# Side-chain changes in a minibinder against acylneuraminate cytidylyltransferase

The target was acylneuraminate cytidylyltransferase, represented by this sequence: MSTVAIILARGGSKGIPRKNIIDFCGKPLLAWTIEQCINAKGIDSVWVSSDSEEILSIGESYGAKRIVRDSILANDVATSESGWLHAIDYIEAKIGKIELVIAPQVTSPVRNSSDIENGIEAFKKNQYDSLFSCSVAEDIYFWERKGGGELESINYDWRNRKRRQDHSPQYIENGSFYIFLPEILRKHNNRFGGKIGMVEMEFWKMFEIDSIESLKLCESIMKSFILVQ

The starting minibinder had this sequence: SEFIDLLQEAVYALLKRNYERTEEILEEAVEESDDELVEILKEKFERKYKKNGNLTLKEIVELVEIIAEIIKEDIKQ

This is the structural model for those sequences.
């Protein structure tokens, strides 16, 4: 039984063309996620699922194994869960039963392999069935506009505003990575199920690339914190 | 190094839009470094903050890019 990383990286993208392989700090964006998984203790193999031969070839050059994904499972309406389910079936047919799936997001590259290791450790120690990475939501206040145009606060009582230290902790699901048992995904068609846990990451690791501005931001954060060493 | 730690705190403060803290850190950074780029960073920040009381995402990215360059140069030395 093995622990596997499954990296979903379709060829098509909205916004930034060929986003998964655009240059990021001198390497293809995808390469960072692959290397972070390869260097994380507790991951036995790293797999890239794509409909793009270019992406699969680049993934292999950085040490990942390929999974060819049917284009219908990689279109604009396909869910991540469908991609993971396909990958799980493919991997188990090749190497036997999967114990644990690590599912990092390529477009959230600001992380260390130790963040993934911390997630795996927390998952096993606390006997979670699924887990998300998060950041603490310090001084972040959400409001929504209701159907009648009225504004309501979501995550605090605007009538009784508390000081920062008096708030209950709140967390941002930052999308950096997920961990789950294959059975959770198969049973629920959902990355979450059973005993759900989380692992905390620094605030500056929460940003996702979806524009030229966020690409530059993430590169600058990488250079300021991760690549300093 | 304490100087790199200080600059990383400035990045954190900018990302949280904590401009009062950012100003404090940049004042300290100018005192701790002879690097002209640190002075340029402080002046760019103050110009935007004093004028508008806020920074756009693009402006924050520009400042973080300068900080990253200062960190890069400090490591080389």
């Amino acid at each position: 039984m093995s622990t596997v990383a499954i990296i979903l990286a379709r060829g098509g993208s909205k916004g930034i063309p060929r986003k998964n392989i655009i240059d990021f700090c001198g390497k293809p964006l995808l390469a960072w996620t692959i290397e972070q998984c390869i260097n994380a203790k507790g991951i036995d193999s790293v797999w890239v699922s794509s409909d793009s031969e270019e992406i699969l070839s680049i993934g292999e050059s950085y040490g990942a194994k390929r999974i060819v994904r049917d284009s219908i499972l990689a279109n604009d309406v396909a869910t991540s869960e469908s991609g993971w389910l396909h990958a799980i079936d493919y991997i188990e047919a090749k190497i036997g039963k999967i114990e644990l799936v690590i599912a990092p997001q390529v477009t959230s590259p600001v992380r260390n392999s130790s963040d993934i290791e911390n997630g795996i450790e927390a998952f096993k120690k606390n006997q979670y069935d699924s887990l998300f990475s998060c950041s603490v939501a310090e001084d972040i206040y959400f409001w929504e506009r209701k159907g009648g145009g009225e504004l309501e606060s979501i995550n605090y009582d605007w009538r009784n505003r508390k000081r920062r230290q008096d708030h209950s902790p709140q967390y941002i699901e930052n999308g950096s990575f997920y961990i789950f048992l294959p059975e959770i995904l198969r049973k629920h068609n959902n990355r979450f199920g059973g005993k759900i846990g989380m692992v905390e990451m620094e605030f500056w690791k929460m940003f996702e690339i979806d524009s030229i501005e966020s690409l530059k931001l993430c590169e600058s954060i990488m250079k300021s914190f991760i690549l300093v060493q | 190094s304490e100087f790199i730690d200080l600059l990383q705190e400035a990045v954190y403060a900018l990302l949280k839009r904590n401009y009062e803290r950012t100003e404090e850190i940049l004042e300290e950074a100018v005192e701790e470094s002879d690097d002209e780029l640190v002075e340029i960073l402080k002046e760019k920040f103050e110009r935007k903050y004093k004028k508008n009381g806020n920074l756009t995402l693009k402006e924050i990215v520009e400042l973080v890019e300068i900080i990253a360059e200062i960190i890069k140069e400090d490591i080389k030395q």

Every structure and outcome here reflects a computed prediction of the interface, not a laboratory measurement.

Round 1. Lys58 to Ala and Val64 to Ala, both in binder helix 4, were assessed together, and the verdict was a predicted gain. Lys58 had made no lasting contact, whereas Ala58 grazed the target's Glu213. Val64 had rested against the target's Ser220, which Ala64 only brushed, and binder Ala68 now packed against target Lys223. Smaller side chains may have let the helix settle differently, although neither change could be credited alone. This design became the reference, the basis for further changes and comparisons.

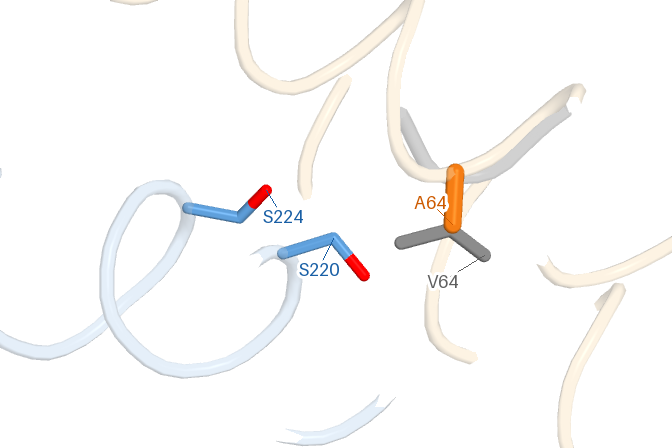
Binder Val64 to Ala near target Ser220 and Ser224, with the old side chain in gray, the new one in orange and the target's residues in blue. In every panel, a dashed line is a polar contact in that particular model; only those that persist from model to model count as bonds in the text.

Round 2. Leu15 to Phe in helix 1 and Leu57 to Phe in helix 4 left the design a much weaker predicted binder. Leu15 had nestled against the target's hydrophobic Phe207, Leu217 and Ile221, and Leu57 against its Glu213, but the variant could not be placed reliably. Phenylalanine is also hydrophobic, so its larger, rigid ring was a plausible cause at either site. Neither change was kept.

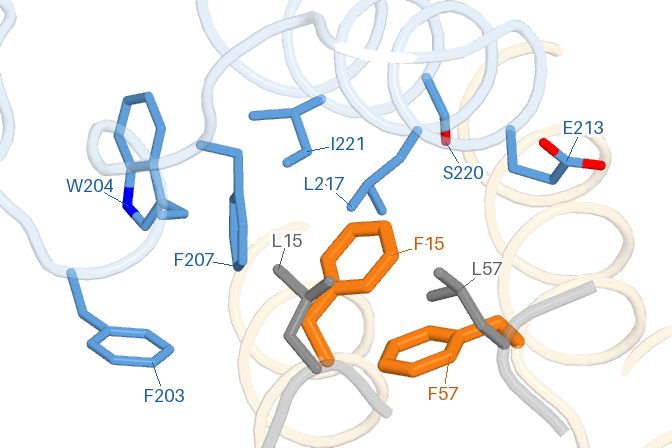
Binder Leu15 to Phe and Leu57 to Phe, with target residues including Phe207, Glu213, Leu217 and Ile221.

Round 3. When Leu15 to Trp and Ile71 to Tyr were introduced, the predicted complex was far weaker. No dependable binding arrangement emerged. Tryptophan may have overfilled the hydrophobic patch occupied by Leu15, while tyrosine put a long aromatic side chain where Ile71, in helix 4, had met the target's Ser224. Either could have disrupted the fit, and the reference stood.

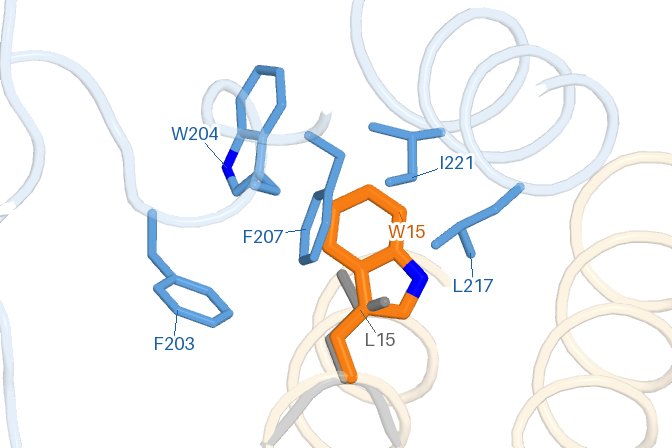
Binder Leu15 to Trp, laid onto the earlier design's pose, among target Phe203, Trp204, Phe207, Leu217 and Ile221.

Round 4. With Val11 to Ile in helix 1 and Ala68 to Gly in helix 4, binding was expected to be much poorer. Val11 had lain against the target's Phe225 and Ala68 against its Lys223, whereas the variant's position was uncertain. Isoleucine adds bulk to a possibly snug contact, and glycine both removes a methyl group and tends to destabilize a helix. These possible causes were not separated, and both changes were dropped.

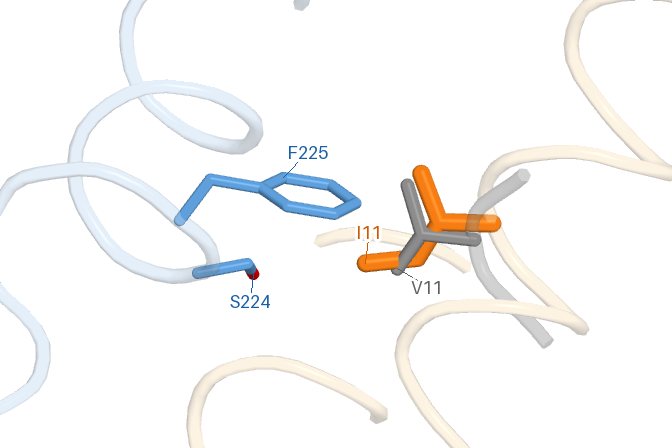
Binder Val11 to Ile beside target Ser224 and Phe225.

Round 5. For Leu57 to Ile and Glu65 to Tyr, both in helix 4, the verdict was a predicted loss. Ile57 only skimmed the target's Glu213, against which leucine had packed. Glu65 had lightly touched the target's Lys216 and Ser220, and Tyr65 made equally faint contact with its Ser220 and Lys223. The loss may have reflected the altered branching at position 57 or the removal of a negative charge near target lysines. The reference was retained.

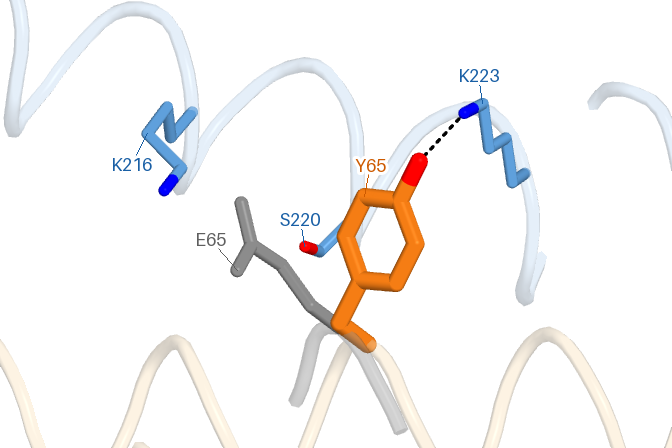
Binder Glu65 to Tyr with target Lys216, Ser220 and Lys223.

Round 6. Ile67 to Pro and Ala68 to Asp, neighbors in helix 4, left a far weaker binder in the prediction. Ile67 had just reached the target's Ser224 and Ala68 had sat against its Lys223, but the variant had no reliable placement. Proline lacks the amide hydrogen that a helix uses for backbone bonding, so it may have distorted this segment. Aspartate could in principle pair with a lysine, yet it is costly to bury in a close contact. Both changes were discarded.

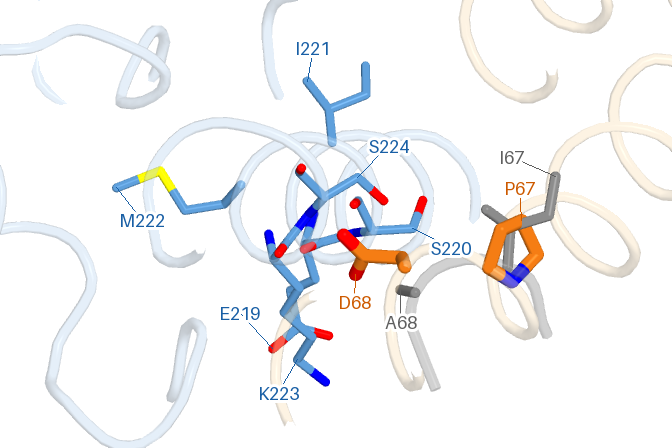
Binder Ala68 to Asp and Ile67 to Pro, laid onto the earlier design's pose, opposite target Glu219 through Ser224.

Round 7. When Ile67 to Val and Ile75 to Ala were introduced into helix 4, the modelled complex was weaker. Val67 kept the marginal contact with the target's Ser224, but Ala75 no longer held against its Val228. New packing appeared between binder Leu57 and target Leu217, and between binder Ile71 and target Val228, without offsetting the loss. The missing hydrophobic contact at position 75 was the likelier cause, though it was not isolated. The reference stayed in place.

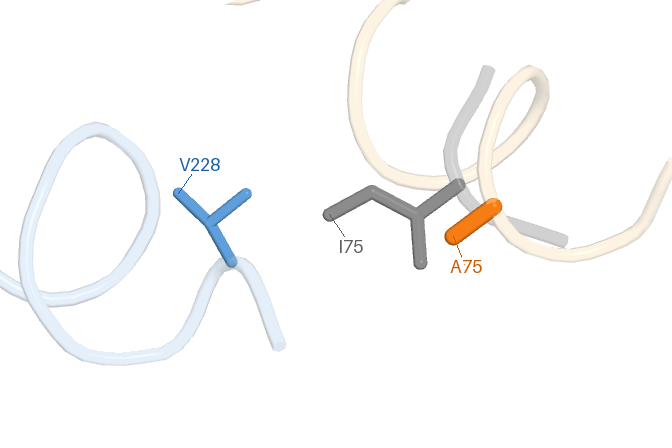
Binder Ile75 to Ala next to target Val228.

Round 8. With Lys16 to Pro in helix 1 and Leu57 to Met, binding was predicted to be much poorer. Lys16 had hydrogen-bonded to the backbone of the target's Glu138 and lain along its Phe203, while Leu57 had contacted its Glu213. The new complex was too uncertain for contacts to be assigned. Proline cannot supply that hydrogen bond and probably disturbed the helix, so little could be learned about methionine. Neither change was carried forward.

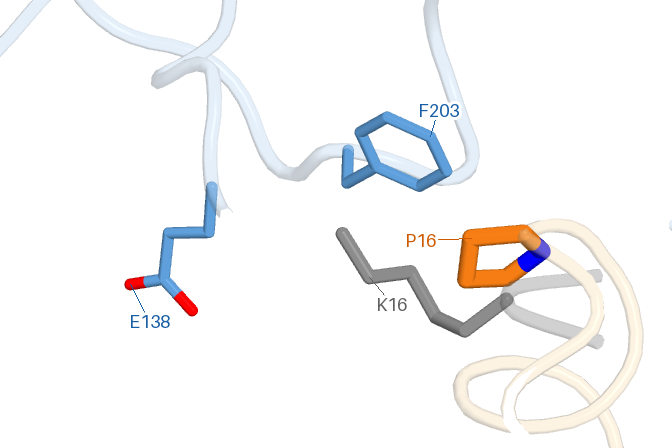
Binder Lys16 to Pro with target Glu138 and Phe203.

Round 9. Tyr12 to His in helix 1 and Ile71 to Ala were assessed, and the verdict was a large predicted loss. Tyr12 had packed against the target's Phe203 and Ile71 against its Ser224, whereas the variant found no convincing seat. Histidine is smaller and more polar than tyrosine, and alanine is much shorter than isoleucine, so both helices may have lost useful packing surface. The reference was unchanged.

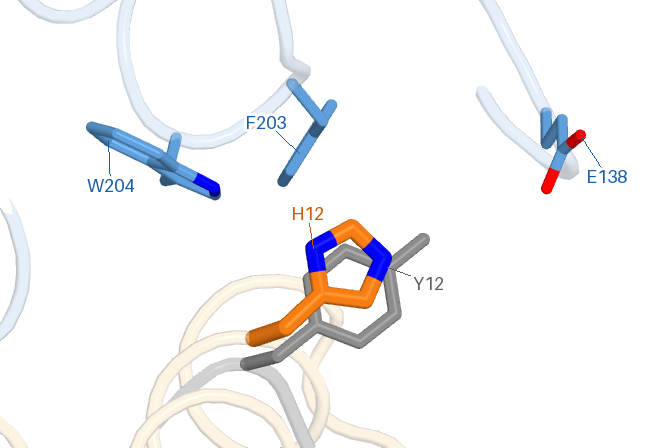
Binder Tyr12 to His near target Glu138, Phe203 and Trp204.

Round 10. Gln8 to Asp and Lys16 to Arg, both in helix 1, left the design a much weaker predicted binder. Gln8 had hydrogen-bonded to the backbone of the target's Ser224 and rested on its Phe225, much as Lys16 had done with its Glu138 and Phe203. The variant could not be positioned with confidence. Aspartate is shorter than glutamine and its charged side chain cannot donate a hydrogen bond, which made it a plausible cause, although arginine's bulkier tip may also have mattered. Both changes were set aside.

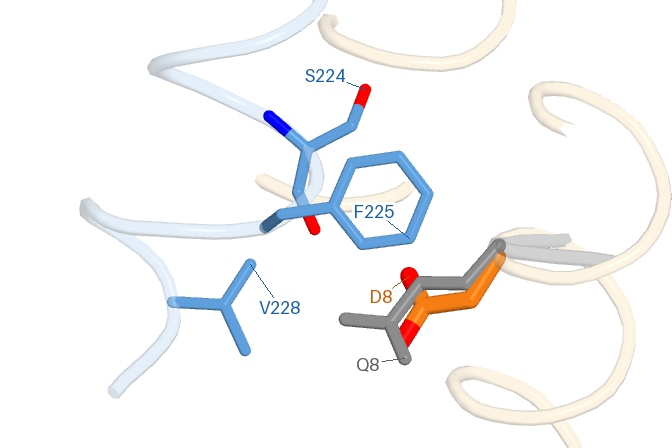
Binder Gln8 to Asp, laid onto the earlier design's pose, with target Ser224, Phe225 and Val228.

Round 11. When Val61 to Ile and Glu65 to Pro were introduced into helix 4, the computed complex was far weaker. Val61 had fitted against the target's Lys216 and Leu217, and Glu65 had grazed its Lys216 and Ser220. No trustworthy arrangement remained afterwards. A proline within the contacting helix was the more obvious suspect, but crowding by isoleucine could not be excluded. The reference was kept.

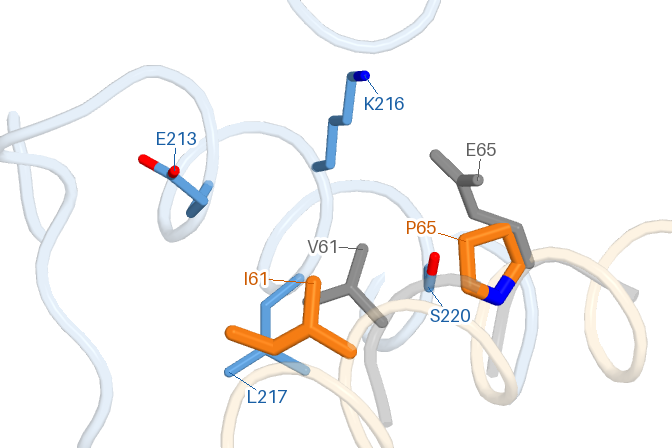
Binder Val61 to Ile and Glu65 to Pro, facing target Glu213, Lys216, Leu217 and Ser220.

Round 12. With Lys72 to Gln alone, in helix 4, binding was expected to be much better. Lys72 had formed no persistent contact, whereas Gln72 hydrogen-bonded to the backbone of the target's Lys223 and Leu227 and packed against that same lysine. A neutral amide that can both donate and accept hydrogen bonds appeared to suit this spot, where a target helix gives way to a loop. Removing a positive charge near the target lysine may also have helped. The variant became the reference.

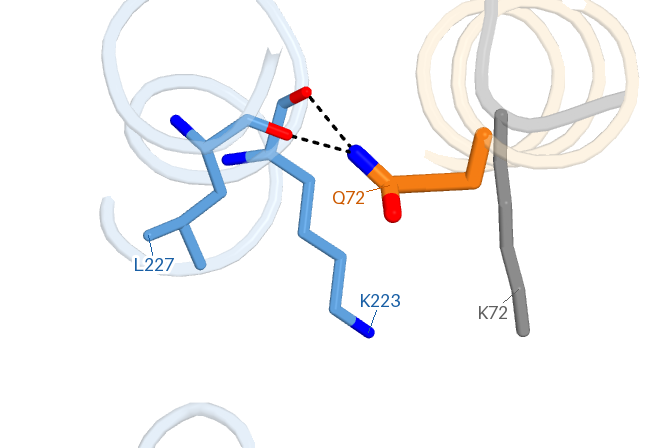
Binder Lys72 to Gln beside target Lys223 and Leu227.

Round 13. For Leu15 to Glu and Ala64 to Val, the verdict was a large predicted loss. Leu15 had occupied the target's Phe207, Leu217 and Ile221 patch, and Ala64 had brushed its Ser220, but the variant's binding position was unresolved. Because the starting design had formed an interface with Val64, the likelier cause was the charged glutamate among nonpolar residues. Neither change was retained.

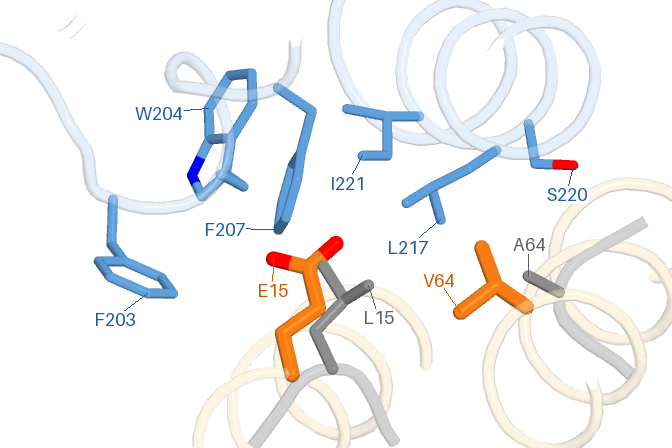
Binder Leu15 to Glu and Ala64 to Val, with target residues including Phe207, Leu217, Ser220 and Ile221.

Round 14. Leu57 to Tyr and Glu59 to Asp, both in helix 4, left the design a stronger predicted binder. Tyr57 preserved leucine's contact with the target's Glu213, added packing against its Leu217 and hydrogen-bonded to the backbone of its Ser214. Binder position 59 made no consistent contact before or after, and binder Ala68 lost its packing against target Lys223. Tyrosine's combination of ring and hydroxyl probably explained the gain, although it was not tested alone. Both changes entered the reference.

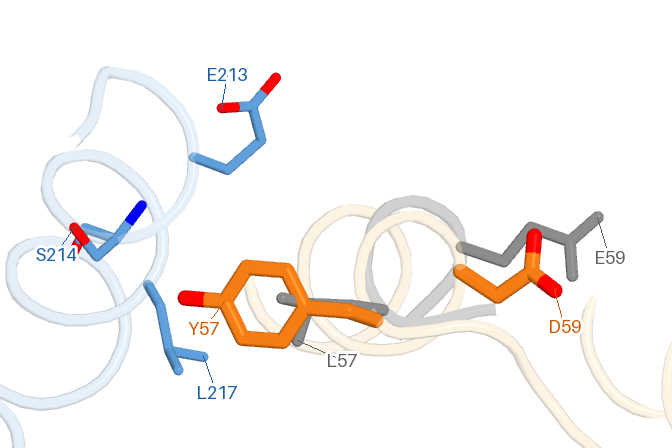
Binder Leu57 to Tyr and Glu59 to Asp, with target Glu213, Ser214 and Leu217.

Round 15. When Ile71 to Tyr was introduced by itself, the predicted complex was far weaker. Ile71 had packed against the target's Ser224, and with tyrosine there the binder could no longer be located reliably, perhaps because the ring did not fit. This change might therefore have sufficed for the loss in round 3, leaving the effect of binder Trp15 unknown. The reference kept its isoleucine.

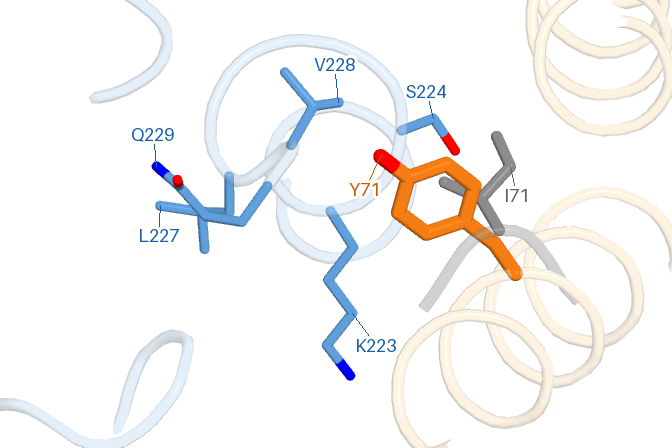
Binder Ile71 to Tyr among target Lys223, Ser224, Leu227, Val228 and Gln229.

Round 16. With Ala68 to Ser, binding was expected to be comparable. Ala68 by then rested against the target's Ser220, and serine did the same, suggesting room for a small hydroxyl but no benefit from it. A salt bridge appeared elsewhere, between binder Lys16 and target Glu138, without improving the overall prediction. The change was not adopted.

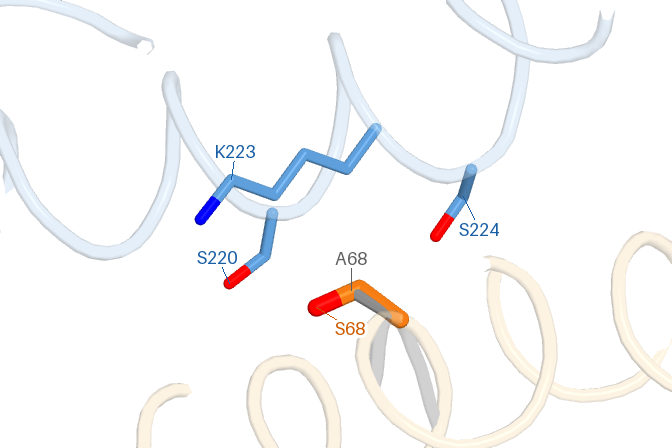
Binder Ala68 to Ser with target Ser220, Lys223 and Ser224.

The best design was the reference established in round 14, which carried Leu57 to Tyr, Lys58 to Ala, Glu59 to Asp, Val64 to Ala and Lys72 to Gln. Its interface was modelled with confidence, and its predicted binding was far better than that of the starting design.

Its sequence was: SEFIDLLQEAVYALLKRNYERTEEILEEAVEESDDELVEILKEKFERKYKKNGNLTYADIVELAEIIAEIIQEDIKQ

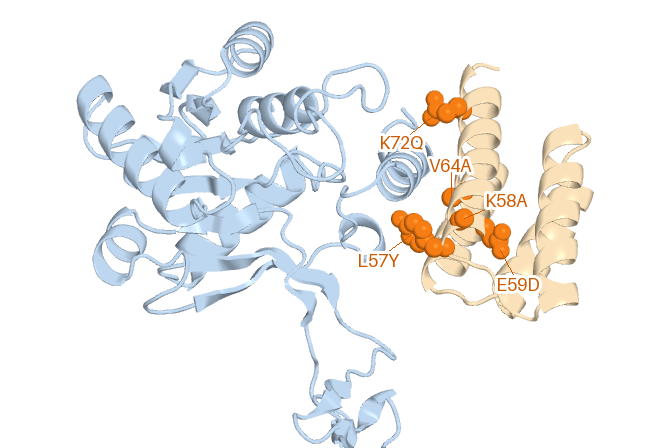
The whole final complex, with the target in pale blue, the binder in pale orange and the side chains that differ from the start as orange spheres.

Taken together, the predictions favored a binder that laid two helices against the target surface between Phe203 and Val228. On helix 1, they favored leucine at position 15, against the target's Trp204, Phe207, Leu217 and Ile221. Binder Gln8 and Val11 covered target Phe225, with the glutamine also bonding to the backbone of target Ser224, while binder Tyr12 and Lys16 covered target Phe203. Every variant that altered this helix fared much worse, though always with two changes at once, so the need for each residue remained an inference.

On helix 4, the predictions favored side chains able to hydrogen-bond to the target backbone at either end of the contact, most clearly glutamine at position 72 and probably tyrosine at 57. Between them, the preferred design had Val61 and Glu65 against target Lys216 and small residues at 64 and 68, with alanine or serine serving about equally at 68. Isoleucines at 71 and 75 met the target's Ser224 and Val228, respectively. The predictions directly disfavored tyrosine at 71. On the weaker evidence of paired changes, they also argued against proline or glycine within the contacting helices, a charge or an aromatic ring at 15, and trimming the isoleucine at 71 or 75 to alanine.